The binder covered a largely hydrophobic, aromatic-rich surface on an AraC effector-binding domain-containing protein from Bacteroidota. The site was formed by β-strands, two helical stretches and neighbouring loops, and it also included several charged side chains.

Target sequence: MVIKSIPAIPVLFFTTRTTLKDIAKYVGTVAKQLYAVAAKQELLPTGPLQWVYWGADGKPDTVFTLEIALPIDGLPKEESLFLYKELPPFECAITLHHGAWEHLYETYDRVIGDIYANGKQLSGFCREKYIYMDFNHPANNLTEVQIGIK

Starting minibinder, 64 residues: NKISKAAIFAIIFSLAIVLAFMASNDISVDFEKYKEEFRNNPRIDDETKEELIEFLDDLEKFFQ

Folding the sequences together gives this model.
């Protein structure tokens, strides 16, 4: 288990209250729009999108908070569909999942087990980054998982 | 050893994101492949398998 303190990250972001059943309606469109707004305002992306969530309990109908955040360098020059903030400093157990996404639950289960075995608790905040996505060769995917601890 | 609820939530969250990316980019999604992966996993209890399959059914309908 690797513990890290992630520093504050300036982001252009979208936030919504949603359920697991409804999350798909934001995924494709919001991601594209974030990059389009950043390009229009000449904001430099500094890393992959961060998929941030909290308030979830594992049930499909539970309303939780989703943030879709694009790390940037620079300050927005004008109003847009998206807001600007710093993602807060974040203490987490961090791991890389190498392989197909249908096996991500094994990685989460192992890391959550390690968190408890080390006397820590879940903070309820999680962040995911899809570092490399190969839809034709899913064994090559690389996903970073950050599970908040306290 | 059965898989925790927190891990099951994480897989549903991640699959929703990934499958929606594939569908948004006109990549054909084989939803039955994912259902079979979960059906055949002995570490997932039957109630959780039903929830995962139902979720995948709902997601498949959304993209039809």
């Amino acid at each position: 288990m690797v513990i890290k303190s992630i520093p504050a990250i300036p982001v252009l972001f979208f936030t919504t209250r949603t359920t697991l059943k409804d999350i798909a309606k934001y995924v494709g469109t919001v991601a594209k729009q974030l990059y389009a707004v950043a390009a229009k305002q000449e904001l430099l992306p500094t890393g992959p999108l961060q998929w941030v969530y909290w308030g979830a309990d594992g049930k499909p109908d539970t309303v939780f908070t989703l943030e879709i955040a694009l790390p940037i360098d620079g300050l927005p020059k004008e109003e847009s569909l998206f807001l600007y903030k710093e993602l807060p400093p974040f203490e987490c157990a961090i791991t890389l999942h190498h392989g197909a996404w249908e096996h991500l639950y094994e990685t989460y289960d192992r890391v959550i087990g390690d968190i408890y075995a080390n006397g820590k608790q879940l903070s309820g905040f999680c962040r995911e980054k899809y570092i490399y996505m190969d839809f034709n060769h899913p064994a090559n995917n690389l996903t970073e998982v950050q599970i908040g601890i306290k | 050893n059965k898989i925790s609820k927190a891990a099951i939530f994480a897989i549903i969250f991640s699959l929703a994101i990934v499958l929606a990316f594939m569908a948004s980019n006109d990549i054909s999604v084989d939803f039955e492949k994912y259902k079979e992966e979960f059906r055949n996993n002995p570490r997932i209890d039957d109630e959780t398998k039903e929830e995962l399959i139902e979720f995948l059914d709902d997601l498949e309908k959304f993209f039809q």

The binder's first helix supplied most of the interface, with further contacts from its loops and other two helices. All structures and outcomes here were computed, and none was measured.

## Mutant 1: F9L/Y34F

In the starting design, binder Phe9 in helix 1 lay against target Leu20, Tyr53, Ala56 and Gly58, while binder Tyr34 in helix 2 met target Glu102. The mutant ranked worse. Phe34 kept its partner, but Leu9 reached only target Ala56 and Asp57. The ring at position 9 probably spanned the site better than leucine, although neither change was tested alone.

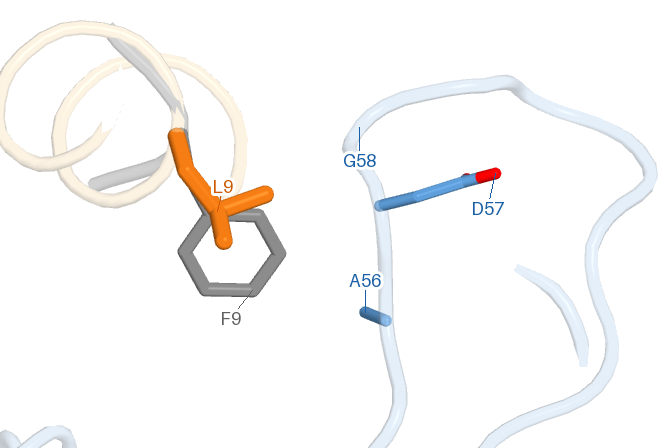
F9L near target Ala56, Asp57 and Gly58, with the old binder laid onto the new pose (old side chain gray, new one orange, target residues blue). The close-ups each come from a single predicted structure, whose polar contacts are dashed; some don't hold up in repeat predictions, and the text doesn't count them.

## Mutant 2: R43V/L59P

Binder loop residue Arg43 formed a salt bridge with target Asp109, and Leu59 in binder helix 3 grazed target Ala24. Predicted affinity was lower than for the starting design. Val43 rested on target Tyr105, and Pro59 had no stable target contact. Losing the charge pair and placing proline in a helix were both plausible costs.

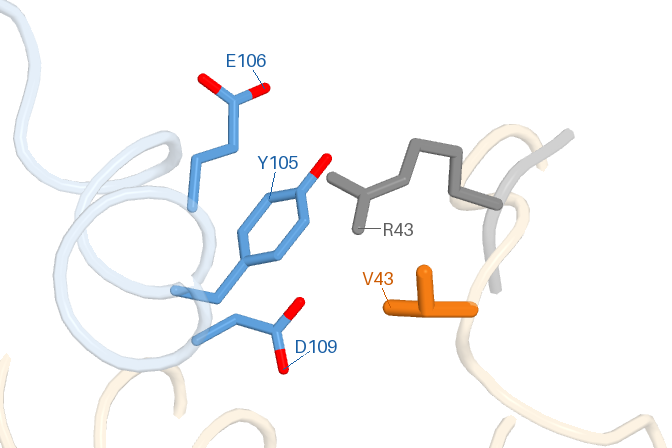
R43V beside target Tyr105, Glu106 and Asp109.

## Mutant 3: I17L/F62H

Binder Ile17 in helix 1 contacted target Val27, Trp51 and Tyr130, and binder Phe62 in helix 3 covered target Ala24 and Lys25. The pair underperformed the starting design in silico. Leu17 no longer reached Val27, and His62 only brushed Ala24, suggesting a looser hydrophobic fit along that target helix.

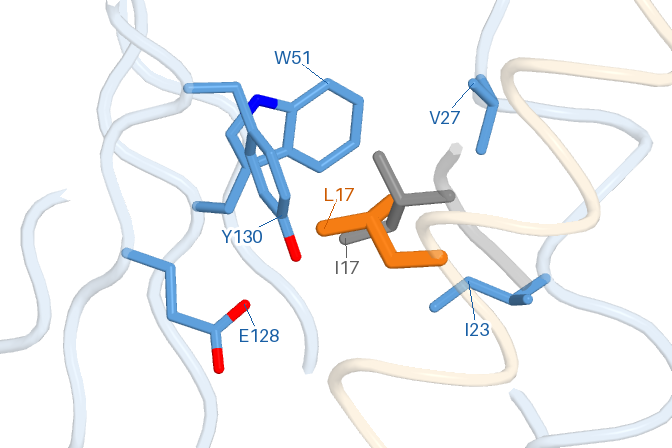
I17L among target Val27, Trp51 and Tyr130.

## Mutant 4: A6F/I11T

In binder helix 1, Ala6 scarcely reached target Ile112, while Ile11 lay against target Glu102, Leu104 and Tyr105. This mutant ranked far better than the starting design and became the current lead. Phe6 engaged target Tyr53 and Cys126. Thr11 kept the isoleucine's partners and added a hydrogen bond to the backbone of target Tyr105. Filling space over the strands, adding a polar anchor, or both could account for the gain.

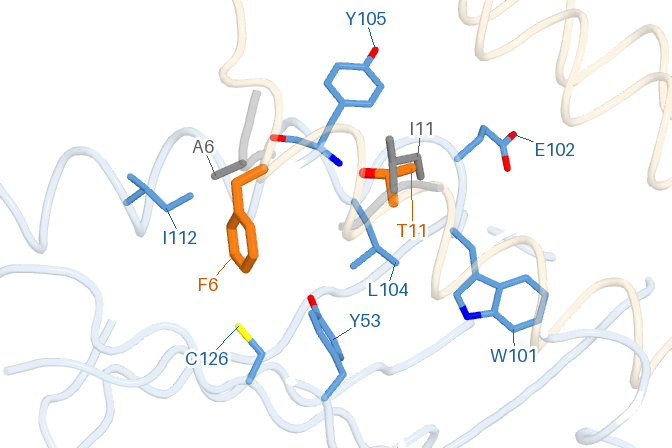
A6F and I11T with target Tyr53, Glu102, Leu104, Tyr105 and Cys126.

## Mutant 5: V18S/F21L

Further along binder helix 1, Val18 touched target Trp101 and Tyr130, and Phe21 touched target Val27, Ala31, Trp51 and Met133. By the model, the mutant was far less likely to bind than the current lead. Ser18 retained only Trp101, while Leu21 met target Val27, Met133 and Phe135. A small polar residue probably suited the aromatic surroundings of position 18 poorly, though this pair alone could not separate the changes.

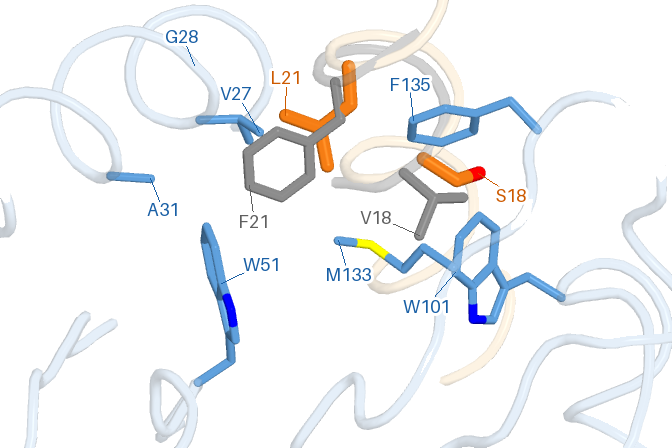
V18S and F21L with target Val27, Trp101, Met133 and Phe135.

## Mutant 6: I3L/F13I

Binder loop residue Ile3 touched target Tyr105, and Phe13 in binder helix 1 sat among target Leu20, Ile23, Trp51, Tyr53, Phe64 and Leu66. The changes were predicted to weaken binding. Leu3 added a contact with target Asp109, but Ile13 kept only Tyr53 and Phe64. The shorter, branched side chain apparently left this hydrophobic pocket partly empty.

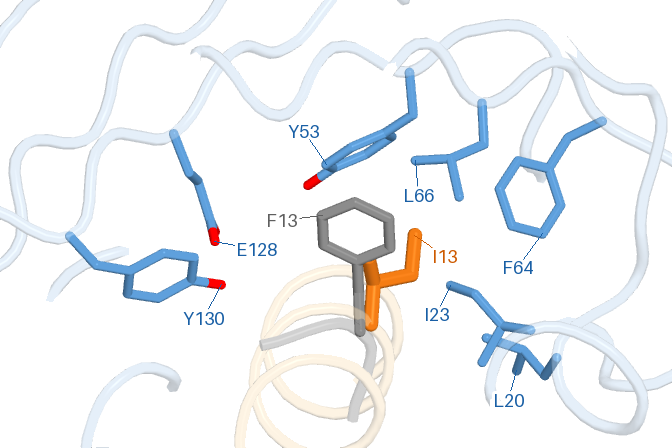
F13I among target Leu20, Ile23, Tyr53, Phe64 and Leu66.

## Mutant 7: F6M/S24E

Binder Phe6 lay on target Tyr53 and Cys126, while Ser24, late in binder helix 1, made marginal contact with target Gly28. The mutant ranked about the same as the current lead and was not carried forward. Met6 shifted to target Ala56 and Asp57, and Glu24 formed a salt bridge with target Lys32. Either both changes were nearly neutral or their effects cancelled.

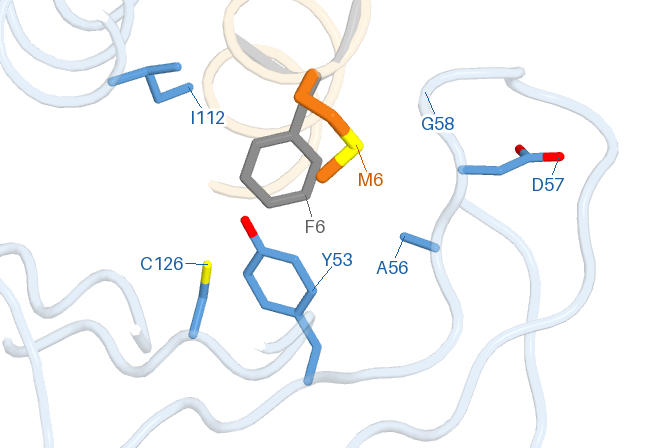
F6M near target Tyr53, Ala56, Asp57 and Cys126.

## Mutant 8: I3M/V18W

Binder Ile3 rested on target Tyr105, and binder Val18 on target Trp101 and Tyr130. Predicted affinity was much lower with these changes. Met3 added target Asp109. Trp18 kept Trp101 and spread to target Met133, Phe135, Pro138 and Asn141, but lost Tyr130, as did binder Ser14. Despite its wider reach, the indole may have been too bulky for the space valine occupied.

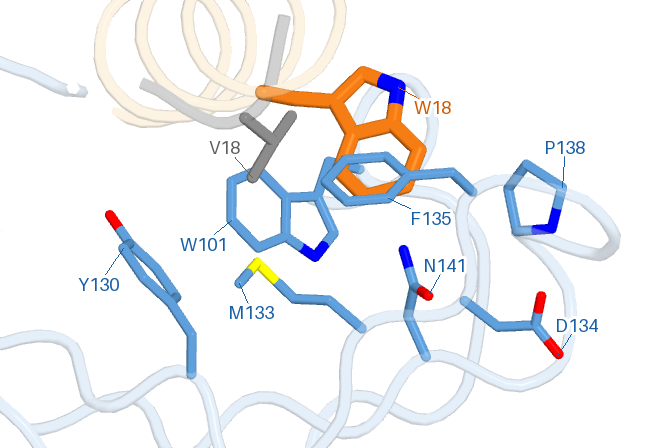
V18W with target Trp101, Tyr130, Met133, Phe135, Pro138 and Asn141.

## Mutant 9: F21L/L52I

Binder Phe21 contacted target Val27, Ala31, Trp51 and Met133, whereas Leu52 in binder helix 3 had no consistent target partner. The mutant outperformed the current lead in silico and replaced it. Leu21 kept just Val27 and Met133, and Ile52 stayed off the interface, so the contacts did not explain the gain. The result did point to V18S as the likelier liability in mutant 5, which also carried F21L.

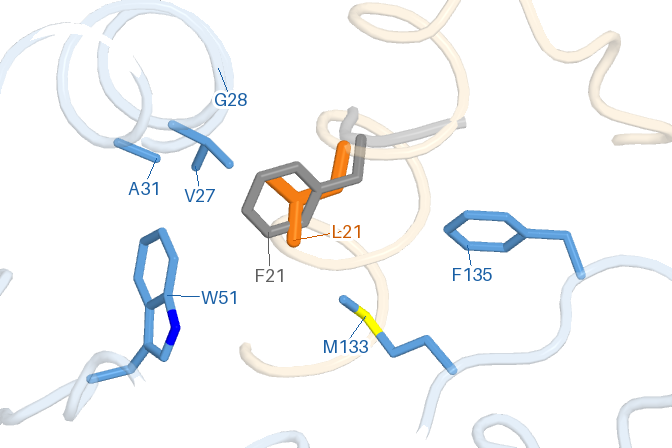
F21L beside target Val27, Ala31, Trp51 and Met133.

## Mutant 10: A10G/M22L

In binder helix 1, Ala10 sat against target Tyr108 and Met22 against target Phe135. The pair ranked worse than the current lead. Leu22 preserved its contact, but Gly10 only skimmed target Tyr53, Tyr108 and Glu128, and binder Phe6 lost Tyr53. Removing the methyl group probably left a gap, and glycine may also have destabilized the helix.

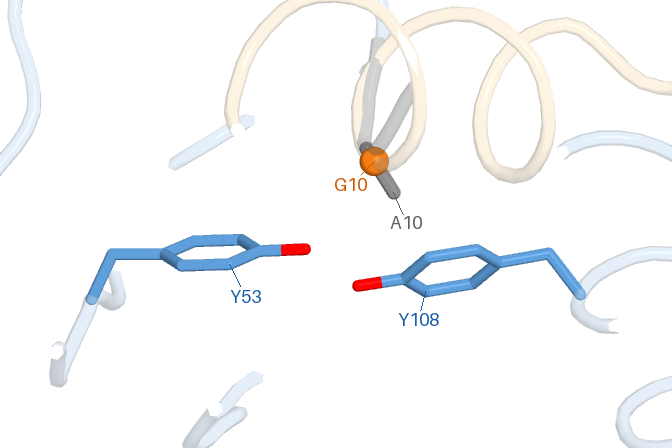
A10G beside target Tyr53 and Tyr108.

## Mutant 11: F13I/R43K

Binder Phe13 filled the pocket around target Trp51, Tyr53 and Phe64, and binder Arg43 paired with target Asp109. The model rated this mutant less likely to bind. Ile13 again reached only Tyr53 and Phe64, while Lys43 failed to keep the salt bridge despite its positive charge. The parallel with mutant 6 supported a need for a large side chain at position 13, although R43K may have contributed.

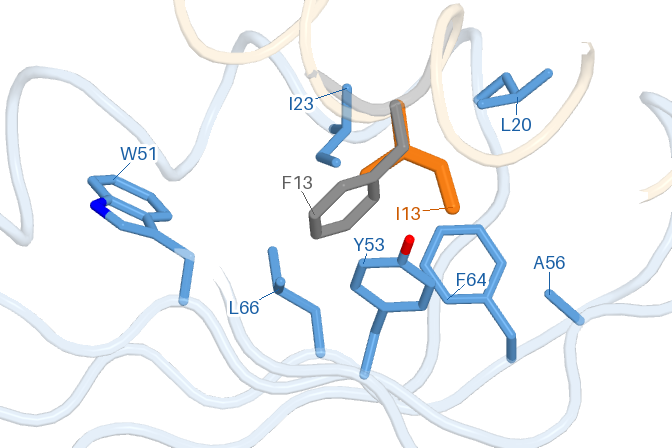
F13I with target Leu20, Trp51, Tyr53 and Phe64.

## Mutant 12: K5F/A16K

In binder helix 1, Lys5 lightly brushed target Gly58, and Ala16 lay against target Ile23. The changes were predicted to weaken binding greatly. The mutant could not be placed reliably on the target, so its contacts were uncertain. One possible cause was the long, charged lysine introduced where a methyl group had met a hydrophobic surface.

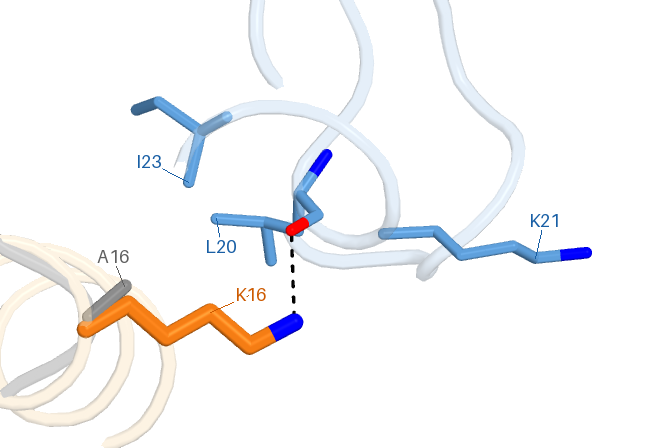
A16K near target Leu20, Lys21 and Ile23.

## Mutant 13: A10L/E37N

Binder Ala10 touched target Tyr108. In binder helix 2, Glu37 contacted target Glu102 and His103 and hydrogen-bonded to His103 and Tyr105. This mutant had lower predicted affinity than the current lead. Leu10 gained target Tyr53 as binder Phe6 lost it, and Asn37 kept only Glu102. Crowding at position 10, the shorter reach of asparagine, or both may have been responsible.

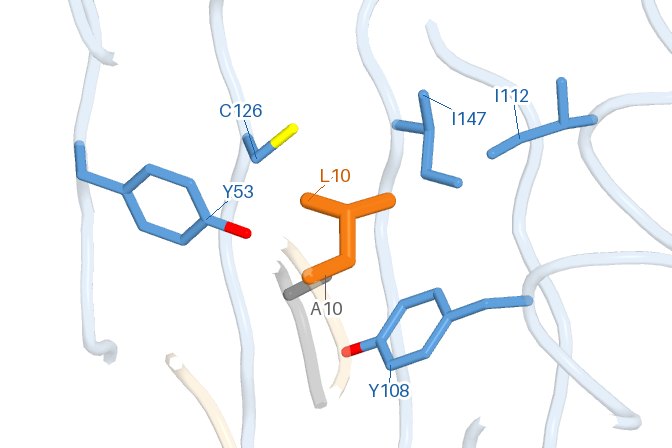
A10L among target Tyr53, Tyr108, Ile112 and Cys126.

## Mutant 14: A16K/V18W

Binder Ala16 faced target Ile23, and binder Val18 faced target Trp101 and Tyr130. Together the changes ranked far worse. Lys16 stayed against Ile23 and hydrogen-bonded to the backbone of target Leu20, but binder Phe13 lost its contact with Leu20. Trp18 again left Tyr130 for the region around target Phe135. As in mutants 8 and 12, excess bulk seemed a likely cause, though neither change was isolated.

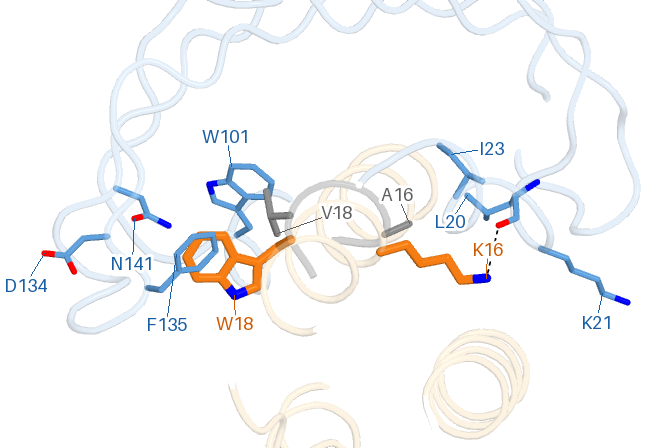
A16K and V18W with target Leu20, Ile23, Trp101 and Phe135.

## Mutant 15: K33Y/E37F

In binder helix 2, Lys33 made only glancing contact with target Glu102 and Pro138, while Glu37 touched Glu102 and hydrogen-bonded to target His103 and Tyr105. The changes were predicted to strengthen binding, and the mutant became the current lead. Tyr33 lay against Glu102 and hydrogen-bonded to it, while Phe37 covered Glu102, His103 and Tyr105. Aromatic packing and the new hydrogen bond apparently outweighed the glutamate's lost polar interactions.

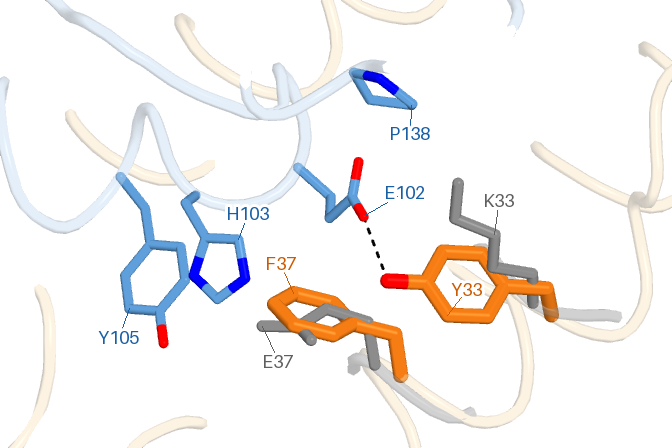
K33Y and E37F beside target Glu102, His103, Tyr105 and Pro138.

## Mutant 16: I17Y/Y33K

Binder Ile17 sat among target Val27, Trp51 and Tyr130, and binder Tyr33 hydrogen-bonded to target Glu102. In silico, the mutant underperformed by a wide margin. Lys33 lost the hydrogen bond. Tyr17 kept the isoleucine's partners, but binder Phe13, Ala16 and Ala20 lost target Phe64, Ile23 and Ala24, respectively. Since earlier leads had tolerated Lys33, displacement of helix 1 by the larger tyrosine was a plausible contributor.

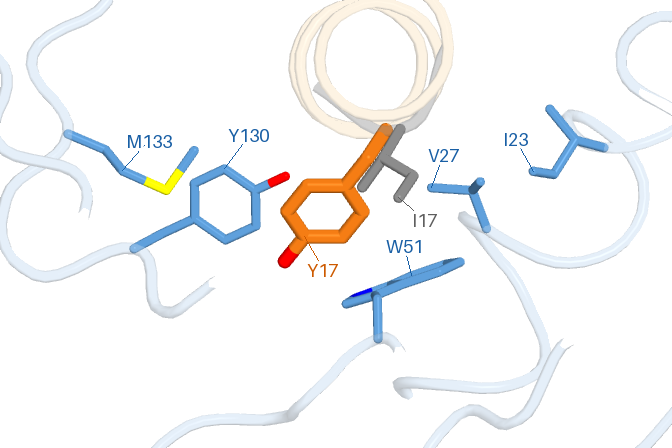
I17Y among target Ile23, Val27, Trp51 and Tyr130.

## Mutant 17: F13T/I17P

Binder Phe13 occupied the pocket around target Tyr53 and Phe64, and Ile17, one turn along the helix, met target Val27, Trp51 and Tyr130. The mutant was much less likely to bind, by the model. Thr13 retained only Tyr53 and Phe64, Pro17 lost Tyr130, and binder Phe6 and Phe9 both lost Tyr53. An underfilled pocket and a proline-distorted helix probably combined to loosen the interface.

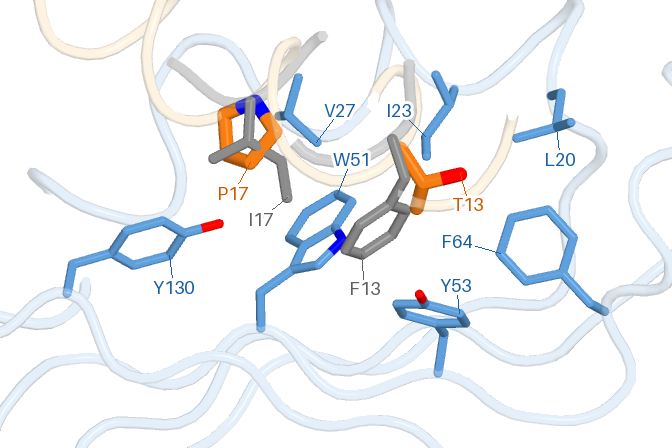
F13T and I17P with target Val27, Trp51, Tyr53, Phe64 and Tyr130.

## Final design and the target's preferences

Mutant 15 was the best design overall. It carried A6F/I11T/F21L/K33Y/E37F/L52I, ranked far better than the starting design and had a confidently predicted interface.

Final sequence: NKISKFAIFATIFSLAIVLALMASNDISVDFEYYKEFFRNNPRIDDETKEEIIEFLDDLEKFFQ

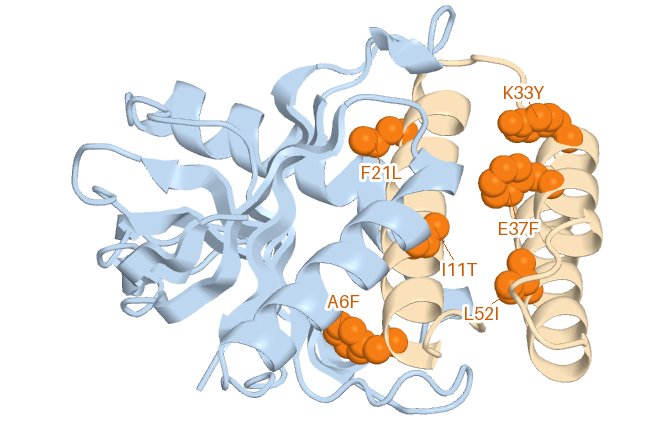
The final complex, with the target pale blue, the binder pale orange and side chains that differ from the start shown as orange spheres.

The predictions favored a hydrophobic first helix with side chains closely matched in size to the site, although paired changes left each position's role an inference. On the binder, this meant phenylalanine at position 13 for the pocket around target Trp51, Tyr53 and Phe64, phenylalanine at 9, and a large hydrophobic residue at 6. It also meant alanine at 10 and 16, the β-branched Ile17 and Val18 against target Tyr130, and leucine at 21.

Around this core, the favored design placed binder Thr11 against the backbone of target Tyr105, aromatic residues at binder positions 33 and 37 over target Glu102, His103 and Tyr105, and binder Arg43 opposite target Asp109. The predictions disfavored mutants with smaller residues at binder positions 9 or 13, glycine or leucine at 10, lysine at 16, leucine or tyrosine at 17, serine or tryptophan at 18, a replacement for Arg43, or proline within a helix.